# A helical minibinder against a bacterial transposase zinc-ribbon protein

The starting design was a three-helix minibinder of 66 residues, sitting with its second and third helices against a bacterial transposase zinc-ribbon domain-containing protein.

Target: MSDITNPIFHDEDLARAHIEKLRWPDGVVCPHCGAPKELIALVERTGKRTKPTPEGKKHRPARKGLYYCNSCREQFTVRVGTVLEKSHIPLHKWLAGFFMMCSSKKGVSAHQLHRSLKLSYKSAWFMAHRIREAMARHHD

Starting design: EDLIEAIRRARRILDSLPDTRRVRRLRFRLLVMQALFDAITSPEEEEIFRRRLERLEREVERAARQ

Structure prediction before any mutation:
């Protein structure tokens, strides 16, 4: 279990970059229509920065890995078209959950995910179900 | 080493197949295996990972025949 120290299990930006590099080794491709990287823009946040105050409020990060396809006019992230789609669970926790499943002969329970990844039990149950579904063998 | 070549081989086969839901699921499993490769640090983990990759390869080959 010492392997859970890898930064991709704890840093959301690193996890996202890692998955993007693997999914799109030759540049981003629209998961909706297949448009190549030349038609795809990284969406920068356009929200106004809050000015510094005595309370130290800071602006939000400029990027969240959101892309826009100029061909089909849809937005997407690296999650679209995967079992990770439509989930609020961070990518780094998804990777950690998959790692625990892949490195265990017995599999991983929702209880173990809840404790290890500091997820609510509902989120851990959802994750466990999705990981099992993704890893399920074809049953004849 | 050996695992990396197995991953690449499976990727090439999947790239040659129609974009069905089954193929998308297999691509995602392969993507996860690739993402986790650098996190493997023990012989026990490597053996479990190897078995899962071998199983995935067989499923990819089976999909290529259908």
């Amino acid at each position: 279990m010492s392997d859970i120290t890898n930064p991709i299990f704890h840093d959301e930006d690193l996890a996202r970059a890692h998955i993007e590099k693997l999914r799109w080794p030759d540049g981003v491709v629209c998961p909706h229509c297949g448009a190549p990287k030349e038609l795809i823009a990284l969406v920068e946040r356009t929200g106004k920065r809050t000015k510094p105050t005595p309370e130290g409020k800071k602006h939000r990060p400029a990027r969240k890995g959101l892309y826009y396809c100029n061909s089909c006019r849809e937005q997407f992230t690296v999650r679209v078209g995967t079992v990770l789609e439509k989930s609020h669970i961070p990518l780094h926790k998804w990777l950690a959950g998959f790692f625990m499943m892949c490195s265990s002969k017995k599999g991983v329970s929702a209880h173990q995910l809840h404790r290890s990844l500091k997820l609510s039990y509902k989120s851990a149950w959802f994750m466990a179900h999705r990981i099992r579904e993704a890893m399920a063998r074809h049953h004849d | 080493e050996d695992l990396i070549e197995a991953i690449r081989r499976a990727r090439r086969i999947l790239d040659s197949l129609p974009d069905t839901r089954r193929v998308r699921r297999l691509r995602f499993r392969l993507l996860v295996m690739q993402a986790l490769f650098d996190a493997i640090t023990s012989p026990e983990e490597e053996e479990i990972f190897r078995r899962r990759l071998e199983r995935l390869e067989r499923e990819v080959e089976r999909a290529a025949r259908q």

The binder's second helix laid Phe28, Val32 and Leu36 along a hydrophobic surface around the target's Phe98. Its third helix ran past target residues 101 to 105 and Arg137, while Arg11 in its first helix hydrogen-bonded to the backbone of the target's Leu22. Every structure and outcome here was computed, with binding judged from how well the predicted interfaces scored, and nothing was measured.

## The surface around the target's Cys102, Leu22 and Phe98

The first candidate, R52H in the third helix, ranked better and became the working design. The arginine had hydrogen-bonded to the target backbone at Met101, Cys102 and Ser104. Histidine gave up those bonds in this model and nestled against Cys102 and Met135, suggesting that a compact ring suited the spot.

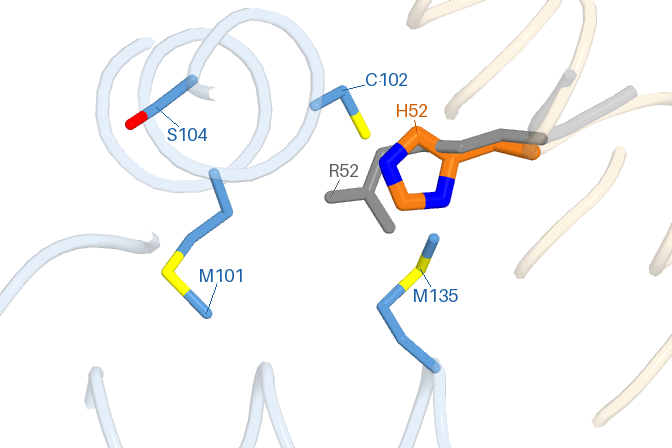
R52H beside the target's Met101, Cys102, Ser104 and Met135, with the old side chain gray, the new one orange and target residues blue. Dashes in these pictures mark polar contacts in a single prediction; only those that persist from model to model count as bonds in the text.

With A35I in the second helix, computed binding fell sharply, and the swap was dropped. Isoleucine reached the target's His18, Ile19, Leu22 and Leu95, but alanine's backbone hydrogen bond to His18 disappeared. So did the bonds from binder Arg11 to target Leu22 and binder Arg25 to target His138. The extra bulk may have unsettled this design's seating.

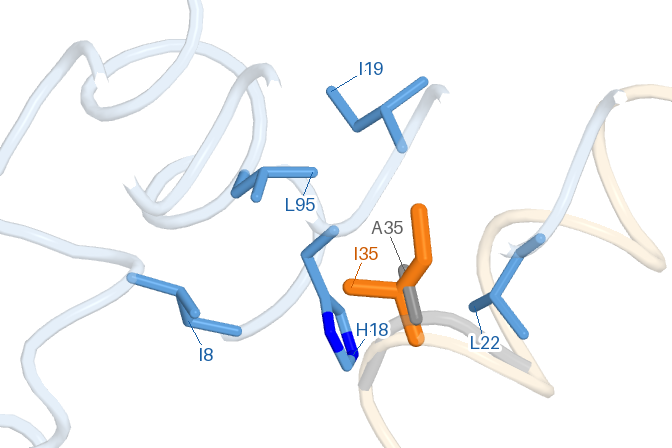
A35I with the target's His18, Ile19, Leu22 and Leu95.

R29L and L31I together ranked better, and both were carried forward. Leu29 traded arginine's backbone bond to the target's Ala134 for contact with Phe98, staying against Ala134 and Met135, while binder Arg25 took over the bond. Ile31 kept the target's Arg23 but let go of Leu22. Leucine was a plausible match for its greasy surroundings, though neither swap was tested alone.

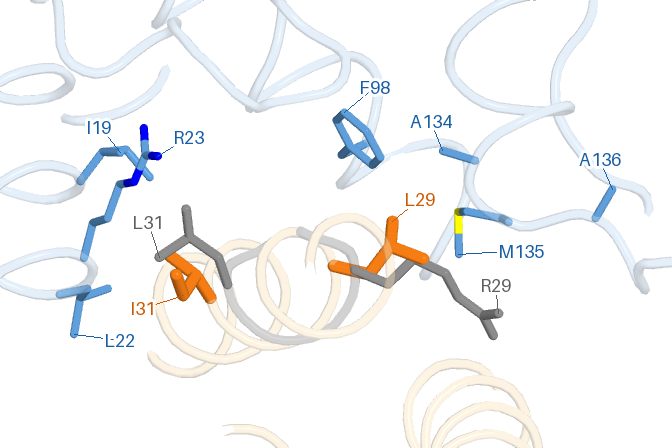
R29L and L31I with the target's Leu22, Arg23, Phe98, Ala134 and Met135.

## The flanks, near the target's Phe9 and Arg137

Pairing A39Y with E59N lowered computed binding, so neither stayed. Tyr39, at the end of the second helix, reached the target's Asn6 and Ile8 and kept Phe9, but lost alanine's contact with Phe99. Asn59 rested against the target's His138, which glutamate had only grazed. Binder Arg25 lost its bonds to target Ala134 and His138, perhaps offsetting the added contact.

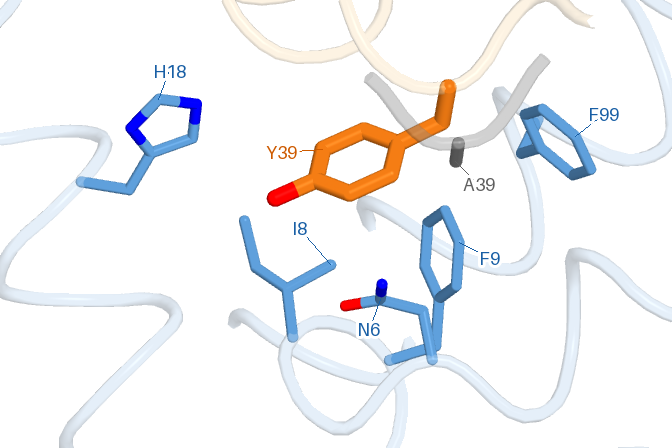
A39Y with the target's Asn6, Ile8, Phe9 and Phe99.

E5A with R55E left the ranking about where it was and was not adopted. Position 5 had no lasting contact either way. Glu55 turned a like-charge encounter with the target's Arg137 into a salt bridge, but gave up arginine's bond to the backbone of target Met135, and binder Arg25 left target His138. Gains and losses may have cancelled.

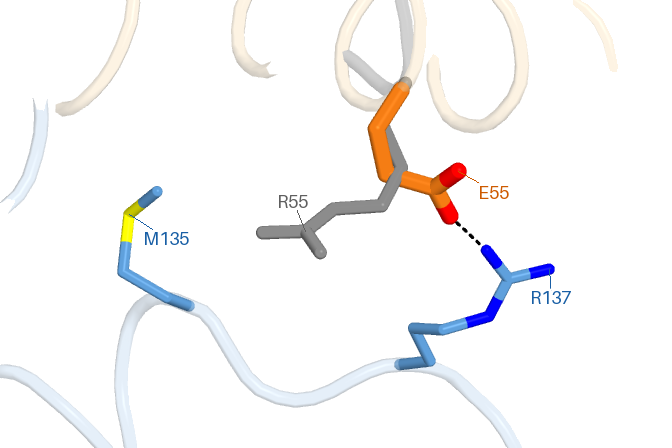
R55E with the target's Met135 and Arg137.

The candidate carrying I40F and E59T ranked worse and was set aside. In the loop after the second helix, Phe40 lay against the target's Phe99 and Ser103, where isoleucine had merely brushed Phe99. Thr59 made no stable contact. Binder Arg25 again lost its bonds to target Ala134 and His138, a possible cost.

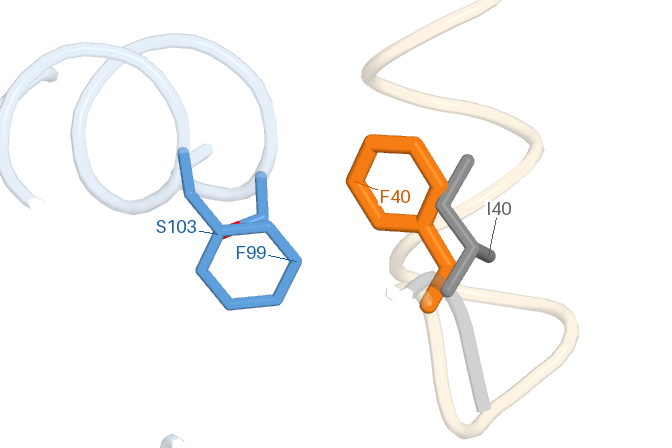
I40F with the target's Phe99 and Ser103.

Computed binding went down with I31D and E45M, and both were discarded. Met45 touched the target's Ser103 just as glutamate had. Asp31 met the target's Leu22 in place of Arg23, putting a charge against a hydrophobic side chain, and binder Ala35 lost its bond to target His18. Aspartate seemed the likelier culprit, although the pair could not be separated.

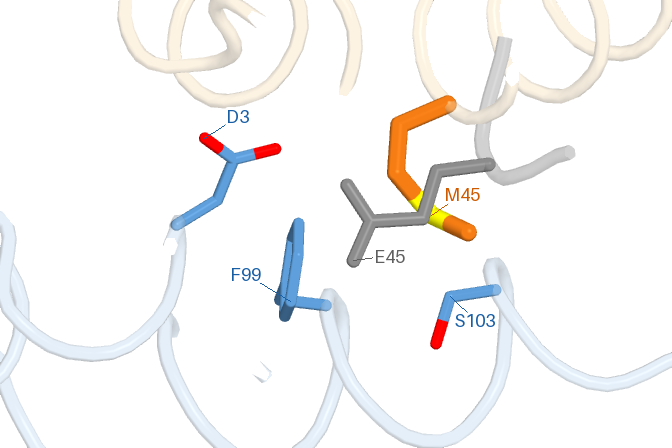
E45M with the target's Asp3, Phe99 and Ser103.

## The third helix, the loop before it and the rim at the target's Leu22

R51D combined with H52Y ranked worse and went no further. Neither residue at 51 held on to the target. Tyr52 kept the target's Cys102 and Met135 but lacked the bond to the Met101 backbone that histidine made in the working design's model. Binder Leu29 and Ile48 also lost contacts, so the larger ring may have crowded the site.

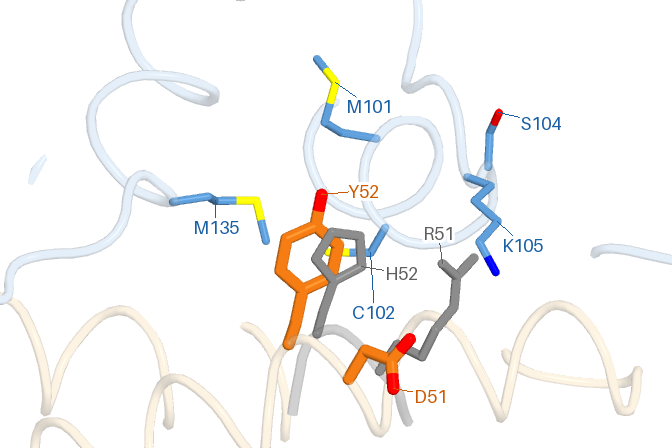
H52Y and R51D with the target's Met101, Cys102, Lys105 and Met135.

The loop swap T41R made no real difference to computed binding, and the working design stood. Arginine reached the backbone of the target's Asp3, where threonine had had no regular partner. Meanwhile the binder's Arg25 and Arg55 lost their bonds to target His138 and Met135, which may have erased any benefit.

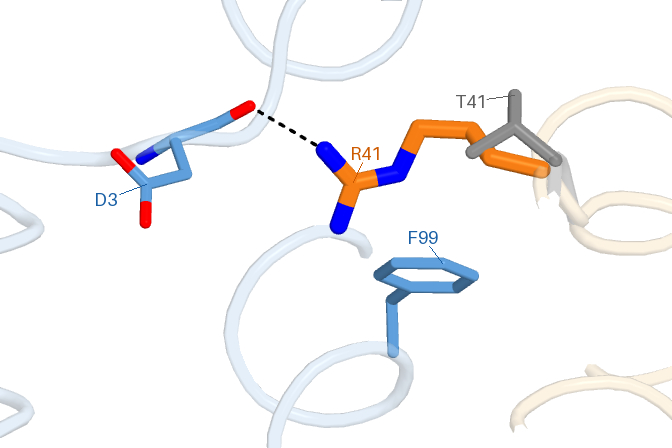
T41R with the target's Asp3 and Phe99.

I31A with R62K ranked far worse and was rejected. Ala31 touched the target's Leu22 but no longer Arg23, and binder Arg11 lost its bond to the Leu22 backbone. Lys62 gave up only a glancing contact with the target's Asp140. Thinning the rim at 31 was the more plausible cause, though unproven.

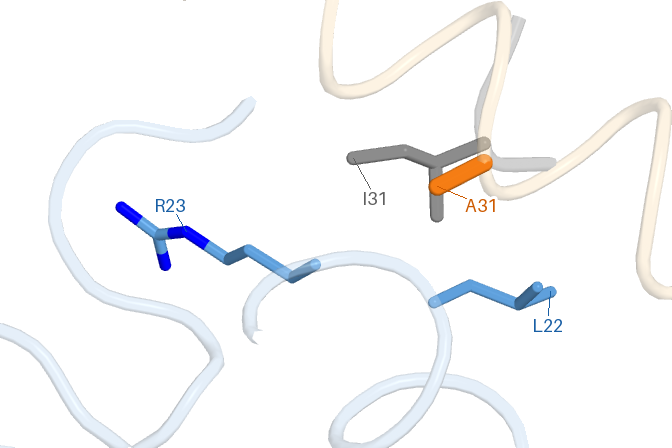
I31A with the target's Leu22 and Arg23.

## From the target's N-terminus across to Met135

A39H raised computed binding and joined the working design. Histidine kept alanine's contacts with the target's Phe9 and Phe99, added Asn6 and Ile8, and hydrogen-bonded to Asp3. The earlier tyrosine had neither held Phe99 nor bonded to Asp3, so a smaller polar ring apparently fitted this half-polar corner. The gain came even though binder Ala35 lost its bond to target His18.

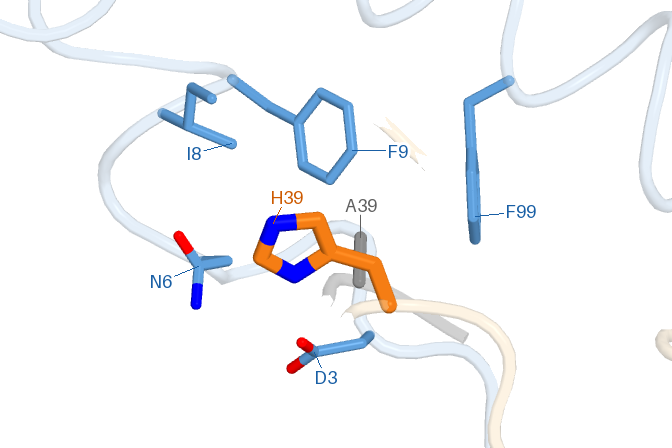
A39H with the target's Asp3, Asn6, Ile8, Phe9 and Phe99.

R50Y, in the third helix, ranked worse and was left out. Neither side chain engaged the target. Binder His52 lost some contact with target Met101 and binder Ile40 gained target Phe99, but the contacts offered no clear explanation.

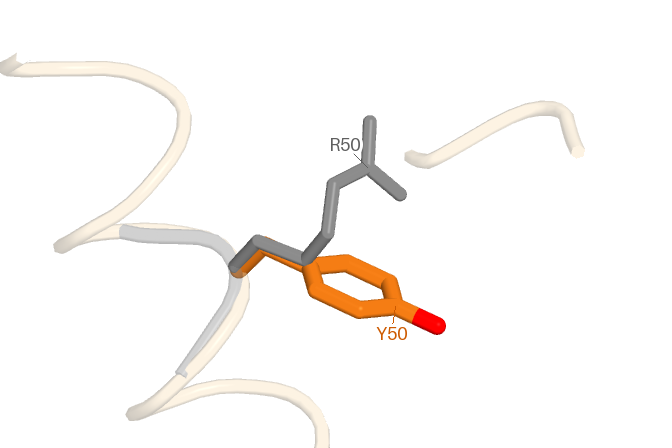
R50Y, with no target residue near enough to be drawn.

A35I and T41R returned as a pair, ranked better, and were both retained. Where alanine now only skimmed the target, Ile35 filled in against its His18, Ile19, Leu22 and Leu95. Arg41 replaced threonine's bond to the backbone of target Met1 with a salt bridge to Asp3.

Isoleucine had touched the same residues when it fared so badly before. This time, however, there was no His18 bond left to lose, and binder Arg11 kept its hold on target Leu22. The intervening swaps, or Arg41 itself, may have made the bulk acceptable, so the credit could not be divided.

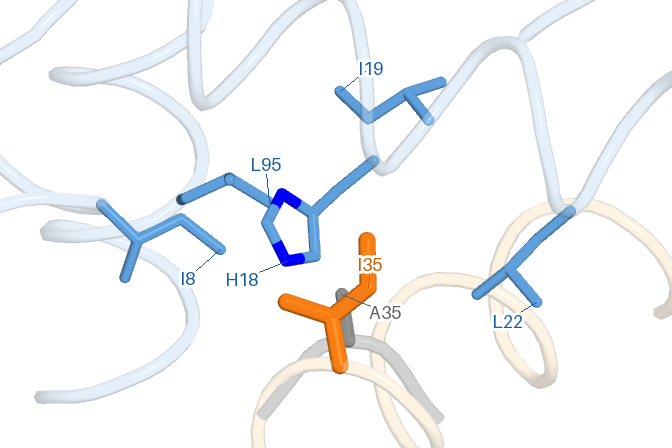
A35I with the target's Ile8, His18, Ile19, Leu22 and Leu95.

Computed binding held roughly level with I48N and R55D, which were not taken up. Asn48 kept isoleucine's contacts with the target's Ser103, Ser104 and Lys105 and added a bond to the Ser103 backbone. Asp55 exchanged the bond to target Met135 for a salt bridge with Arg137, much as glutamate had, again with no net gain for the candidate.

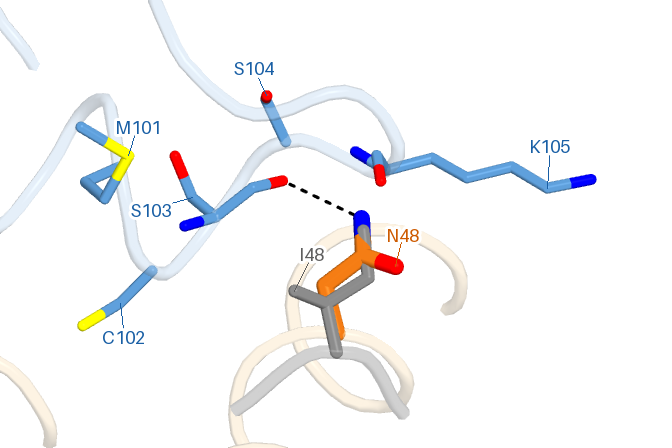
I48N with the target's Ser103, Ser104 and Lys105.

I31W with M33L sent computed binding steeply down, and neither was kept. Trp31 retained the target's Leu22 and Arg23 and extended to Thr82, which binder Phe28 then lost. Leu33 dropped methionine's faint contact with target Cys102, and binder Leu36 left that residue too. The indole may have displaced its neighbors, though it was not tested alone.

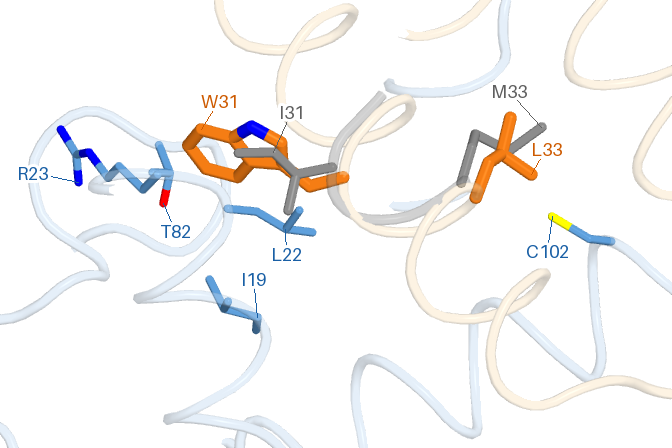
I31W and M33L with the target's Leu22, Arg23, Thr82 and Cys102.

H52L ranked far worse, so histidine stayed. Leucine touched only the target's Met135, losing Cys102 and Met101 along with the backbone bond. Binder Phe28 and Leu29 also came away from target Phe98 and Met135, respectively. Hydrophobicity alone appeared insufficient here.

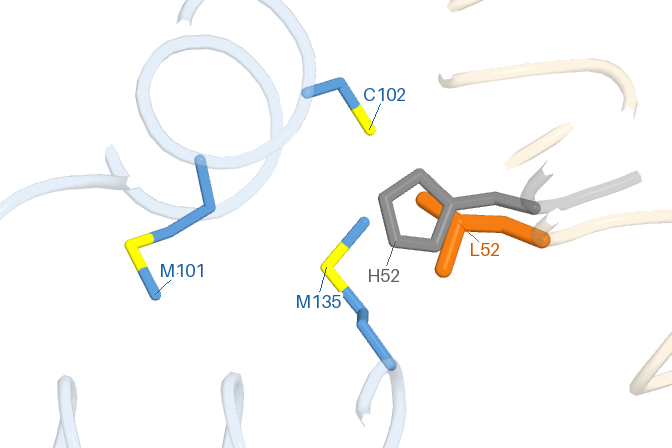
H52L with the target's Met101, Cys102 and Met135.

## The whole interface

The best design carried R29L, L31I, A35I, A39H, T41R and R52H. It ranked far better than the start, with a confidently predicted interface.

Final design: EDLIEAIRRARRILDSLPDTRRVRRLRFLLIVMQILFDHIRSPEEEEIFRRHLERLEREVERAARQ

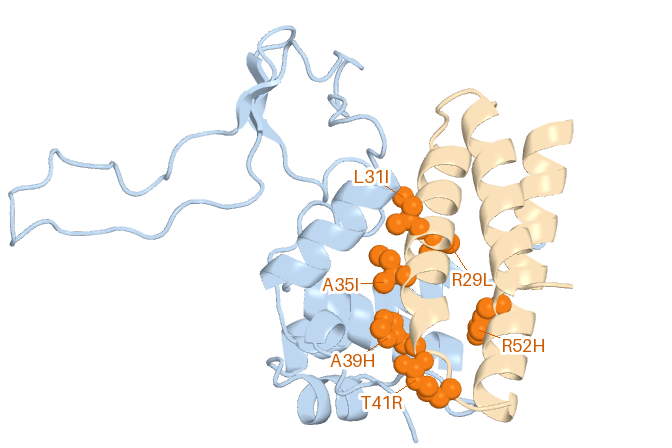
The final complex, with the target pale blue, the binder pale orange and side chains that differ from the start as orange spheres.

The predictions favored a hydrophobic face on the binder's second helix, with Phe28, Leu29, Val32 and Leu36 gathered around the target's Phe98. Position 31 did best with a mid-sized aliphatic side chain, and candidates with a tiny, acidic or very large one ranked worse, though each carried a second swap. Isoleucine at 35 was favored only in the later design, accompanied by Arg41.

At the edges, the models preferred small rings able to hydrogen-bond: binder His39 near the target's Asp3 and Phe9, and binder His52 by Met101, Cys102 and Met135. Binder Arg41 complemented the target's Asp3, while Arg11, Arg25 and Arg55 held the target backbone. Acidic residues at 55 brought no evident advantage. The predictions argued against leucine at 52, more tentatively against tyrosine at 39 or 52, and against adding bulk wherever it cost the binder its existing contacts.